Biochemist: How does the starting antibody Fv sit on our target, an antitoxin from the Enterobacter cloacae complex?

Target: MKSYITVHSCIIGSGNDFEIDYSSDCMHFEKRDKAIKHGLKNQGSDDFNVGVVDDGRLVSLDWMNEVVSSDPDELHKIELAIGLND

Starting design: VH: QVQLVQSGAEVKKPGASVKVSCKASGYTSLLSPISWVRQAPGQGIEWMGWIFLFNGDTNYAQKVQGRVTMTTDRSTSTAYMDLRSLRSDDTAVYYCARHPPIVSISSLLKTTMAVWGQGTTVTVSS VL: DVVMTQSPLSLPVTLGQPASISCRSSQSLLDSKGNNYLNWFQQRPGQSPRRLIYKASNLSSGVPDRFSGSGSGTDFTLKISRVEAEDVGFYYCMQNYQLPYTFGGGTKVEIK

The predicted pose of the binder on its target:
Amino acid sequence: MKSYITVHSCIIGSGNDFEIDYSSDCMHFEKRDKAIKHGLKNQGSDDFNVGVVDDGRLVSLDWMNEVVSSDPDELHKIELAIGLND
Amino acid sequence: QVQLVQSGAEVKKPGASVKVSCKASGYTSLLSPISWVRQAPGQGIEWMGWIFLFNGDTNYAQKVQGRVTMTTDRSTSTAYMDLRSLRSDDTAVYYCARHPPIVSISSLLKTTMAVWGQGTTVTVSS
Amino acid sequence: DVVMTQSPLSLPVTLGQPASISCRSSQSLLDSKGNNYLNWFQQRPGQSPRRLIYKASNLSSGVPDRFSGSGSGTDFTLKISRVEAEDVGFYYCMQNYQLPYTFGGGTKVEIK
């Protein structure tokens, strides 16, 4: 069954030597719109990603409704970083 | 909910400069590039470059390299495009466009223009 | 620079009928992970461009499903299954495979 979470990015480092780190409160929503509303309340904008979770696995990162990542290797790194299954 | 609102129309003489502003309503992620494009009257769309909000890195199209400077003011959520040494063929509507926040550094160059400003008409005439 | 070529340049259509626009790139837009970095934009008269399609076939949010994109590599197609009056305007393909991003020359869609 699919669920939706909010995924927030932060930048570690400076200049051209930076990394993107990820976090999530791992609150699962049944509907994308509820995850979007949750993100908008916390951000006041649309600058978070919606994580699509299927059977405990992150299967895409979306910006609002637009898929911005479906790469399994990238998603696995993010999955570990946010502690999805901890 | 994010809108991009651009500064008003400008009329300039050849040799002058123009600075167009693009204000995001609400907070814009530092991980989002802002592109500038232009469209001459009755013509197609030309990408001029983008600025990456986190570090101020820019990429300019070769055709405008040397005449354009793109900057940001993070405190006002405003991007600027400054085009110098104006010529009559710089007459166009100039648009800013926000890209989605990047997910990885490797995706920076393959991102796309999702949200567009309303456009700013710049007329260069003698 | 990647050259983007659209055809036709002008496309007169009848309301309710399908329409098809072609875009060809001078090099492949397909990466090793199977993504095609090709976008379609609509520009209605007097308006800003609006993205319809990203990564060749993905419909942007709020875009009616009568729009669809297909193709891979160098050959891409935008289809409108049933043209409506609001679909009048210019359509542009754009590659974001490499800098500088480049647009096709545009296709004017107008009602016969």
């Amino acid at each position: 069954m699919k669920s939706y979470i909010t995924v927030h990015s932060c930048i570690i480092g400076s200049g051209n030597d930076f990394e993107i780190d990820y976090s999530s409160d791992c609150m699962h929503f049944e509907k994308r719109d509820k995850a979007i509303k949750h993100g908008l309340k916390n951000q006041g904008s649309d600058d978070f990603n919606v994580g699509v979770v299927d059977d405990g696995r992150l299967v895409s990162l979306d910006w609002m409704n637009e898929v911005v990542s479906s790469d399994p290797d990238e998603l696995h790194k993010i999955e570990l970083a946010i502690g999805l299954n901890d | 909910q994010v809108q991009l609102v651009q500064s008003g129309a400008e009329v300039k003489k050849p040799g002058a400069s123009v600075k167009v502003s693009c204000k995001a309503s609400g907070y814009t992620s530092l991980l989002s590039p802002i592109s500038w494009v232009r469209q001459a009257p009755g013509q197609g769309i030309e990408w001029m470059g983008w600025i990456f909000l986190f570090n101020g890195d820019t990429n300019y199209a070769q055709k405008v390299q040397g005449r354009v400077t793109m900057t940001t003011d993070r405190s006002t959520s405003t991007a600027y495009m400054d085009l110098r040494s104006l010529r009559s063929d710089d007459t166009a509507v100039y648009y800013c466009a926000r890209h989605p926040p990047i997910v990885s550094i490797s995706s920076l160059l393959k991102t796309t223009m999702a949200v567009w400003g309303q456009g700013t008409t710049v007329t260069v005439s003698s | 620079d990647v050259v983007m070529t659209q055809s036709p340049l002008s496309l007169p259509v009848t309301l309710g009928q399908p329409a098809s626009i072609s875009c060809r790139s001078s090099q492949s837009l397909l990466d090793s992970k199977g993504n095609n970095y090709l976008n379609w934009f609509q520009q209605r008269p007097g308006q800003s461009p609006r993205r319809l399609i990203y990564k060749a076939s993905n419909l942007s949010s709020g875009v009616p499903d009568r729009f669809s994109g297909s193709g891979s590599g160098t050959d891409f197609t935008l289809k409108i299954s049933r043209v409506e009056a609001e679909d009048v305007g210019f359509y542009y393909c754009m590659q974001n495979y490499q800098l500088p991003y480049t647009f096709g020359g545009g296709t004017k869609v107008e009602i016969k």

Structural biologist: Structures and binding outcomes here are all computed, not measured. Numbering is sequential along each chain; antibody residues are marked heavy or light, and the rest are the target's.

Heavy Leu31, Phe52, Phe54, Ile102 and Ile105 cover a hydrophobic patch formed by target Ile11, Phe18 and Ile20. The third heavy-chain loop, CDR-H3, also lies against target Trp63 and Val68. Salt bridges join heavy Arg98 to Asp46, light Lys33 to Asp71, and light Arg51 to Glu66.

Biochemist: I'm curious whether heavy Pro100Leu leaves the target bound more firmly than the starting design does.

Structural biologist: Yes, more firmly in the prediction, making it the best design so far. In CDR-H3, proline rests on Trp63 and Val68, whereas leucine meets Trp63 and Glu66. Heavy Tyr27 gains contacts with Phe48 and Trp63, though heavy Arg98 loses its salt bridge. The longer nonpolar side chain may fit this surface better.

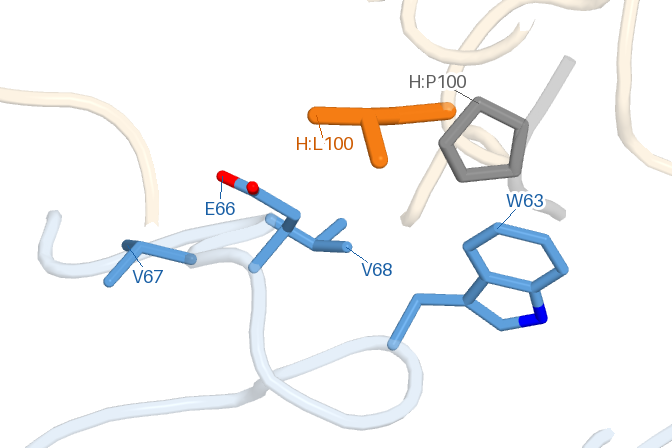
Heavy Pro100Leu, with the old side chain gray, the new one orange, and target Trp63, Glu66 and Val68 blue. Here and below, any dashes link polar atoms that lie close in one sampled model; only those that persist from model to model count as bonds in the text.

Biochemist: Does adding heavy Ile105Arg + heavy Ser107Asp make it bind more tightly?

Structural biologist: No, it is predicted to bind about as tightly, so neither stays. Arginine keeps isoleucine's contact with Phe18 and adds hydrogen bonds to the Asn16 and Phe18 backbones. Aspartate replaces an unengaged CDR-H3 serine and puts negative charge near Glu74. The effects may cancel.

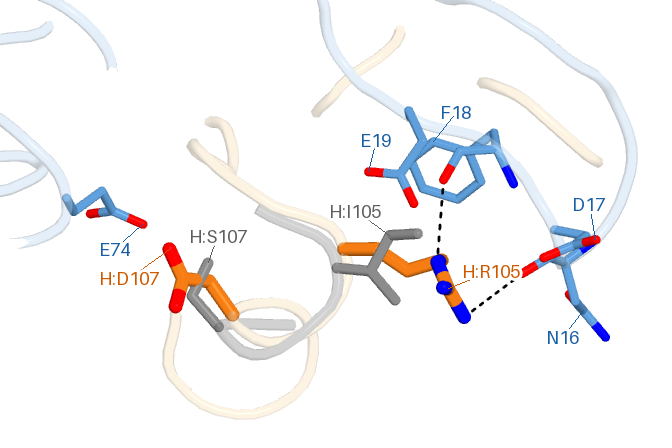
Heavy Ile105Arg + heavy Ser107Asp with target Asn16, Phe18 and Glu74.

Biochemist: Is heavy Leu100Lys likely to strengthen binding?

Structural biologist: No, it is predicted to weaken it greatly. Lysine forms a salt bridge with Glu66 and a hydrogen bond to the Val67 backbone, but gives up Trp63. Both proline and leucine touch that ring, suggesting that covering it matters more here than adding polar bonds.

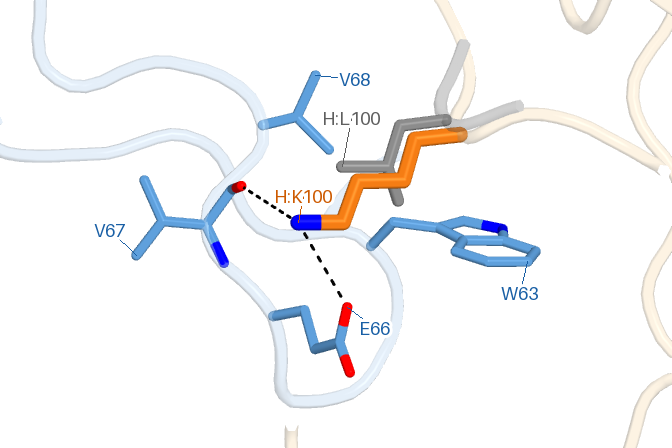
Heavy Leu100Lys with target Trp63, Glu66 and Val67.

Biochemist: If the best design so far acquires heavy Phe54Lys, which way does binding move?

Structural biologist: Sharply downward, the prediction says. This CDR-H2 phenylalanine lies against Ile11 and Phe18; lysine retains only Ile11, and neighbouring heavy Asn55 loses Gly15. A flexible, charged side chain seems a poor substitute for a ring on this greasy patch.

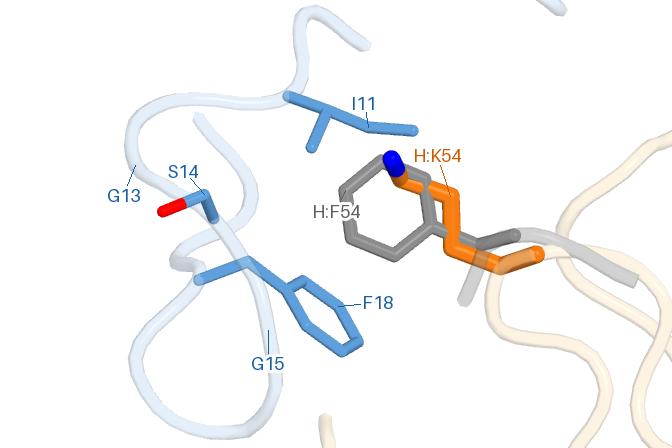
Heavy Phe54Lys with target Ile11, Gly15 and Phe18.

Biochemist: Does heavy Thr28Ser + light Tyr101Leu bind less well than the best design so far?

Structural biologist: No, about as well in the model, and the pair is not kept. Heavy position 28, in CDR-H1, only grazes the target around Asp47 with either side chain. Light position 101, in CDR-L3, has no lasting contact before or after.

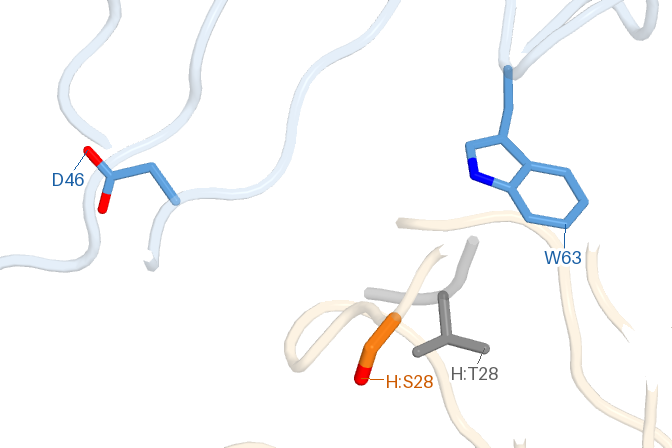
Heavy Thr28Ser with target Asp46 and Trp63.

Biochemist: I'd appreciate your insight on whether heavy Tyr27Thr + heavy Asn55Asp holds the target more firmly.

Structural biologist: No, far less firmly, as modelled. The CDR-H1 tyrosine touches Leu40, Asp46, Phe48, Trp63 and Met64, while threonine keeps only Trp63 and Met64. In CDR-H2, aspartate loses asparagine's hydrogen bonds to Asn16 and the Gly15 backbone. This round alone cannot separate those losses.

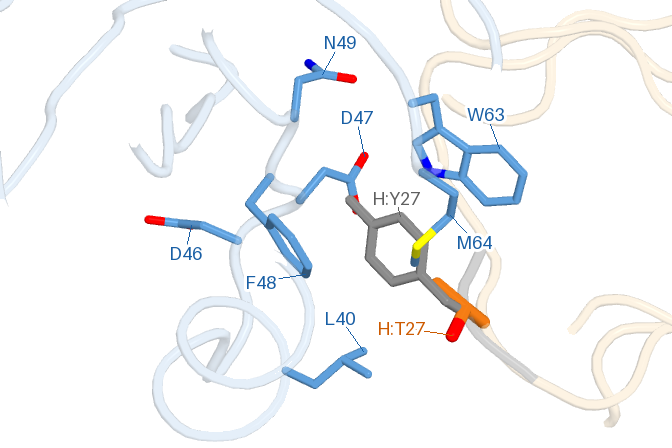
Heavy Tyr27Thr with target Leu40, Phe48, Trp63 and Met64.

Biochemist: Does the heavy Ser29Tyr + light Tyr54Val variant bind more tightly?

Structural biologist: No, less tightly in the prediction. The new CDR-H1 tyrosine reaches Asp47 and Trp63 where serine has no stable partner, but heavy Leu100 shifts from Trp63 to Val68. In the light framework, valine loses tyrosine's faint touch on Val67. Either mutation could be responsible.

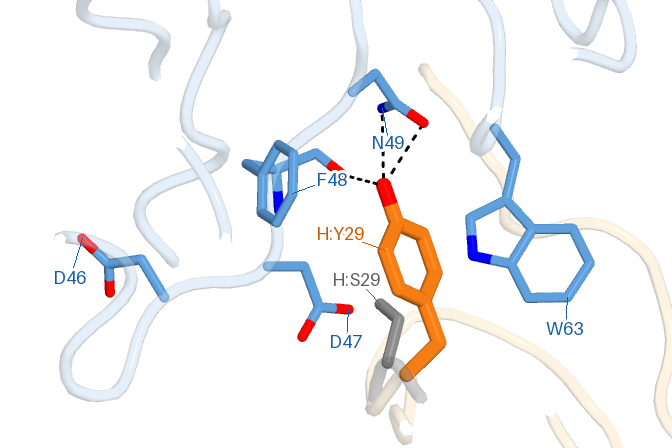
Heavy Ser29Tyr with target Asp47 and Trp63.

Biochemist: Is heavy Tyr27Thr alone likely to strengthen binding?

Structural biologist: No, it is predicted to be roughly neutral, so tyrosine stays. Threonine touches only Met64, and heavy Leu100 trades Trp63 for Val68, so neither the tyrosine's broad contacts nor that particular leucine contact looks essential. This points to heavy Asn55Asp as the likely cause of their joint loss, perhaps because aspartate cannot donate hydrogen bonds as an amide can.

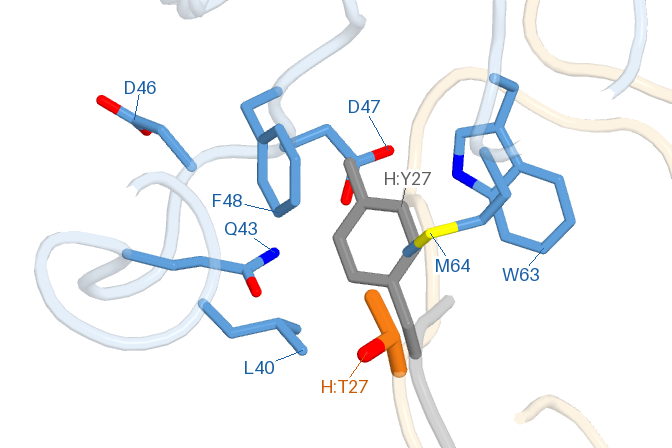
Heavy Tyr27Thr with target Asp46, Phe48, Trp63 and Met64.

Biochemist: Suppose we add heavy Ser32His + heavy Ile105Pro. Which direction does binding move?

Structural biologist: Upward, by the prediction, and both join heavy Leu100 in the best design so far. Histidine in CDR-H1 reaches Trp63, which serine does not, while proline preserves isoleucine's Phe18 contact and may stiffen CDR-H3. Heavy Arg98 regains its bridge to Asp46 as heavy Tyr27 leaves Phe48 and Trp63. Neither mutation can be credited alone.

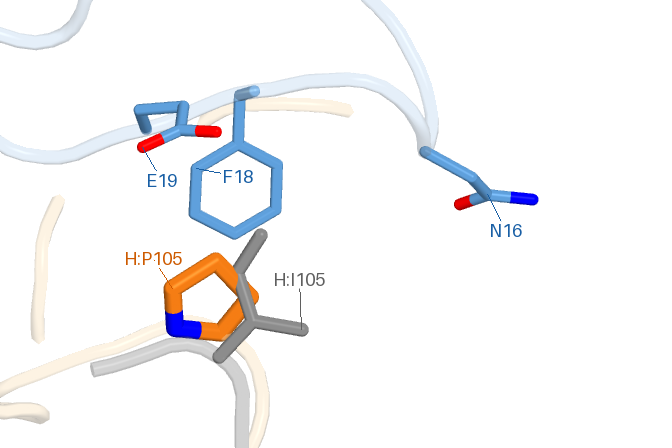
Heavy Ile105Pro with target Asn16, Phe18 and Glu19.

Biochemist: Does heavy Thr28Ser + light Ser60Pro bind less well than that design?

Structural biologist: Yes, much less well in the model. Heavy Ser28 gains a backbone hydrogen bond to Gln43, and light position 60, in CDR-L2, still only brushes Glu66. Yet heavy Arg98 loses its bridge to Asp46, light Lys33 its bridge to Asp73, and heavy Leu100 its Glu66 contact. With heavy Thr28Ser tolerated earlier, proline's backbone constraint is a suspect, though the background differs.

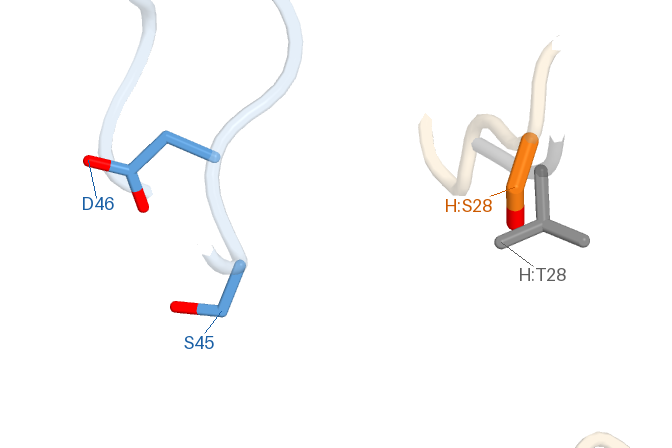
Heavy Thr28Ser with target Ser45 and Asp46.

Biochemist: I wonder whether heavy Thr28Ile + heavy Leu31Tyr gives a firmer hold.

Structural biologist: No, the predicted hold is weaker. Isoleucine loses threonine's glancing contacts around Asp46. Leucine, also in CDR-H1, sits on Ile11 and Ile20; tyrosine hydrogen-bonds to the Ser9 and Ile11 backbones and spreads more widely, but leaves Ile20. Its extra contacts may not make up for leucine's hydrophobic fit.

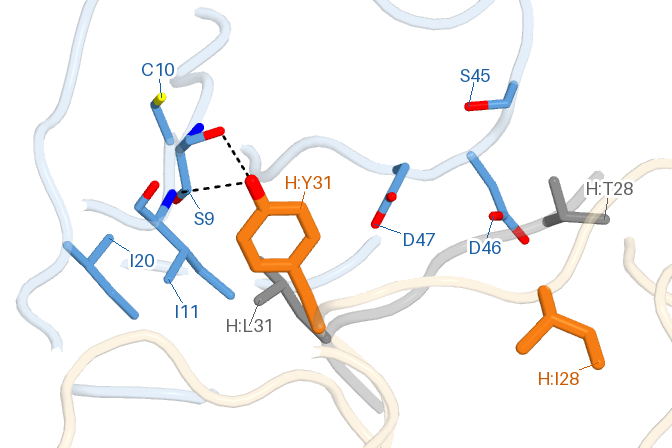
Heavy Thr28Ile + heavy Leu31Tyr with target Ser9, Ile11, Ile20 and Asp47.

Biochemist: Does heavy Leu31Val bind more tightly than the best design so far?

Structural biologist: No, less tightly, as computed. Valine keeps Ile11 and picks up Asp47 but misses Ile20, while heavy His32 loses Trp63 and heavy Asn55 its bond to Asn16. With both a larger and a smaller replacement leaving Ile20, leucine appears well sized for this spot.

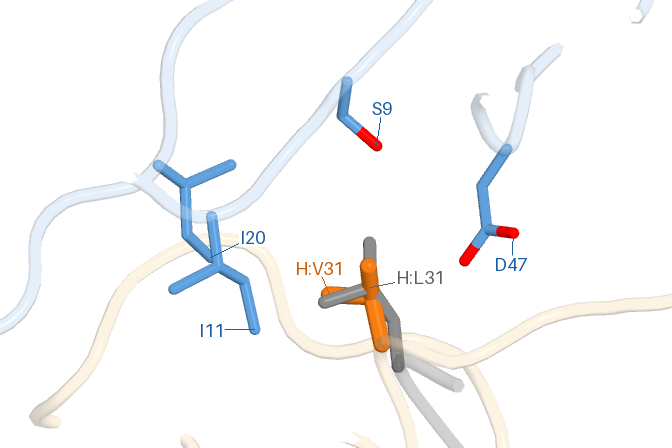
Heavy Leu31Val with target Ile11, Ile20 and Asp47.

Biochemist: Is heavy Ser29Thr + light Ser61Tyr likely to strengthen binding?

Structural biologist: No, the expected effect is about neutral, and neither is kept. Threonine stays against Asp47 without serine's hydrogen bonds, though nearby backbone groups bond to Asp47 instead. The CDR-L2 tyrosine retains the backbone bond to Glu66 and adds contact with Asn65, while heavy Arg98 loses its salt bridge. Gains and losses seem to balance.

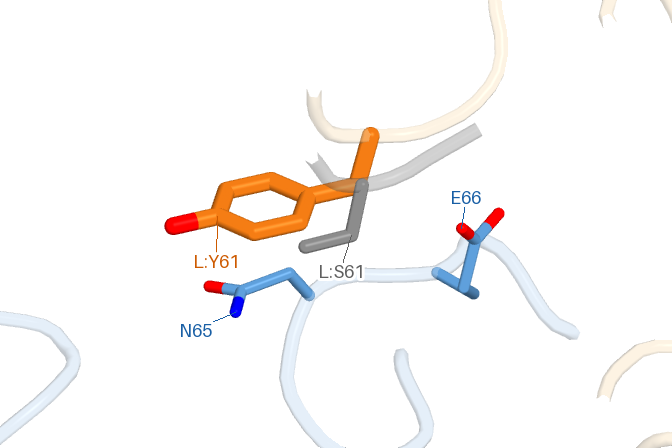
Light Ser61Tyr with target Asn65 and Glu66.

Biochemist: If the design acquires heavy Ala114Lys + light Ser61His, where does binding go?

Structural biologist: Upward in the prediction, giving a new best design so far. Alanine in CDR-H3 has no regular partner, but lysine reaches Glu66 and forms a salt bridge. Histidine keeps serine's backbone bond to Glu66 and also rests against Asn65, hydrogen-bonding to it. Both plausibly suit this polar edge.

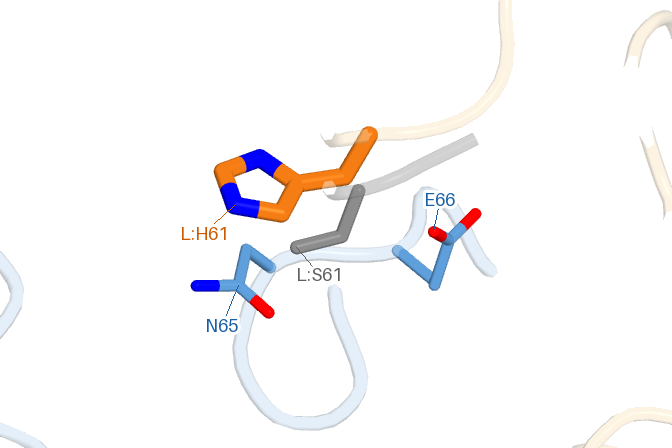
Light Ser61His with target Asn65 and Glu66.

Biochemist: Does light His61Tyr then bind less well?

Structural biologist: No, about equally well as modelled, so histidine remains. Tyrosine keeps the Asn65 packing and the backbone bond to Glu66, but drops the hydrogen bond to Asn65. That bond looks dispensable, hinting that heavy Lys114 supplies much of the previous gain.

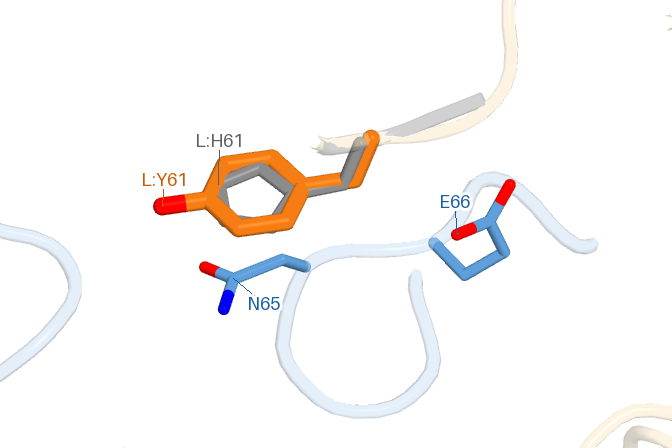
Light His61Tyr with target Asn65 and Glu66.

Biochemist: I'm curious whether light Tyr54Ile leaves the target more firmly bound.

Structural biologist: No, less firmly, according to the prediction. The framework tyrosine merely skims Val67, and isoleucine loses even that, which hardly explains the result. Heavy Leu100 and heavy Val115 both leave Trp63, so the ring may help position CDR-H3.

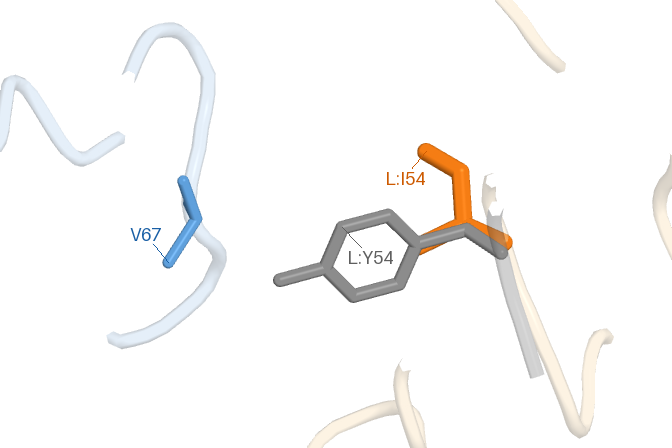
Light Tyr54Ile with target Val67.

Biochemist: Does heavy Pro101Met + heavy Pro105Gln bind more tightly?

Structural biologist: No, far less tightly in the model. Methionine keeps Trp63 but exchanges Val68 for Asp47 and Asn49; glutamine keeps Phe18 and bonds to the Asn16 backbone. Elsewhere, heavy Asn55 and light His61 lose hydrogen bonds, and heavy Val115 leaves Trp63. Removing both prolines may loosen a useful CDR-H3 shape.

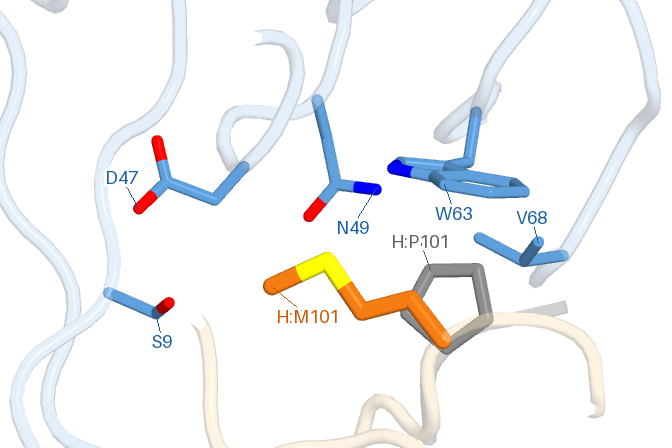
Heavy Pro101Met with target Asp47, Asn49, Trp63 and Val68.

Biochemist: Which design comes out best overall?

Structural biologist: The one carrying heavy Ser32His + heavy Pro100Leu + heavy Ile105Pro + heavy Ala114Lys + light Ser61His. It is predicted to bind far better than the start, with a confidently modelled interface.

Final design: VH: QVQLVQSGAEVKKPGASVKVSCKASGYTSLLHPISWVRQAPGQGIEWMGWIFLFNGDTNYAQKVQGRVTMTTDRSTSTAYMDLRSLRSDDTAVYYCARHLPIVSPSSLLKTTMKVWGQGTTVTVSS VL: DVVMTQSPLSLPVTLGQPASISCRSSQSLLDSKGNNYLNWFQQRPGQSPRRLIYKASNLSHGVPDRFSGSGSGTDFTLKISRVEAEDVGFYYCMQNYQLPYTFGGGTKVEIK

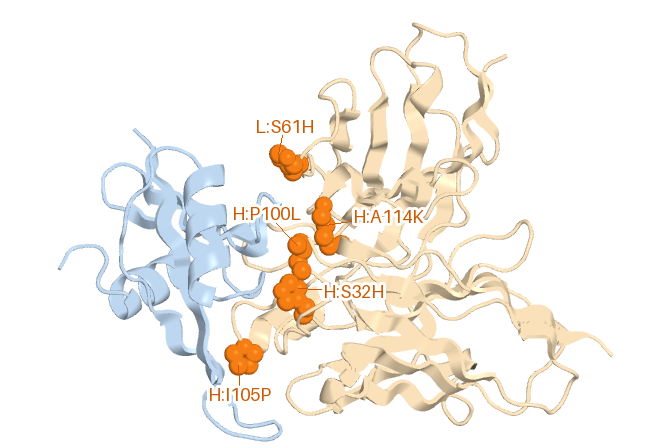
The whole final complex, with the target pale blue, the binder pale orange, and side chains that differ from the start as orange spheres.

Biochemist: What does this target want from a binder?

Structural biologist: The predictions favor nonpolar cover on two patches. For target Ile11, Phe18 and Ile20, that means leucine at heavy 31 and an aromatic ring at heavy 54, with the neutral amide of heavy Asn55 bonding to the adjacent target loop. Around target Trp63, it means leucine at heavy 100 and proline at heavy 101, perhaps supported by light Tyr54. Heavy His32 and heavy Pro105, favored as a pair, each touch one patch.

At the acidic rim, they favor positive partners: heavy Arg98 for Asp46, light Lys33 for Asp71, and heavy Lys114 with light Arg51 for Glu66. Histidine or tyrosine serves at light 61, beside Asn65.

They argue against lysine at heavy 54 or 100, aspartate at heavy 55, resizing heavy Leu31, swapping light Tyr54 for a branched aliphatic residue, replacing both CDR-H3 prolines, and possibly proline at light 60. Extra polar bonds do not reliably improve predicted binding, especially when they cost hydrophobic fit.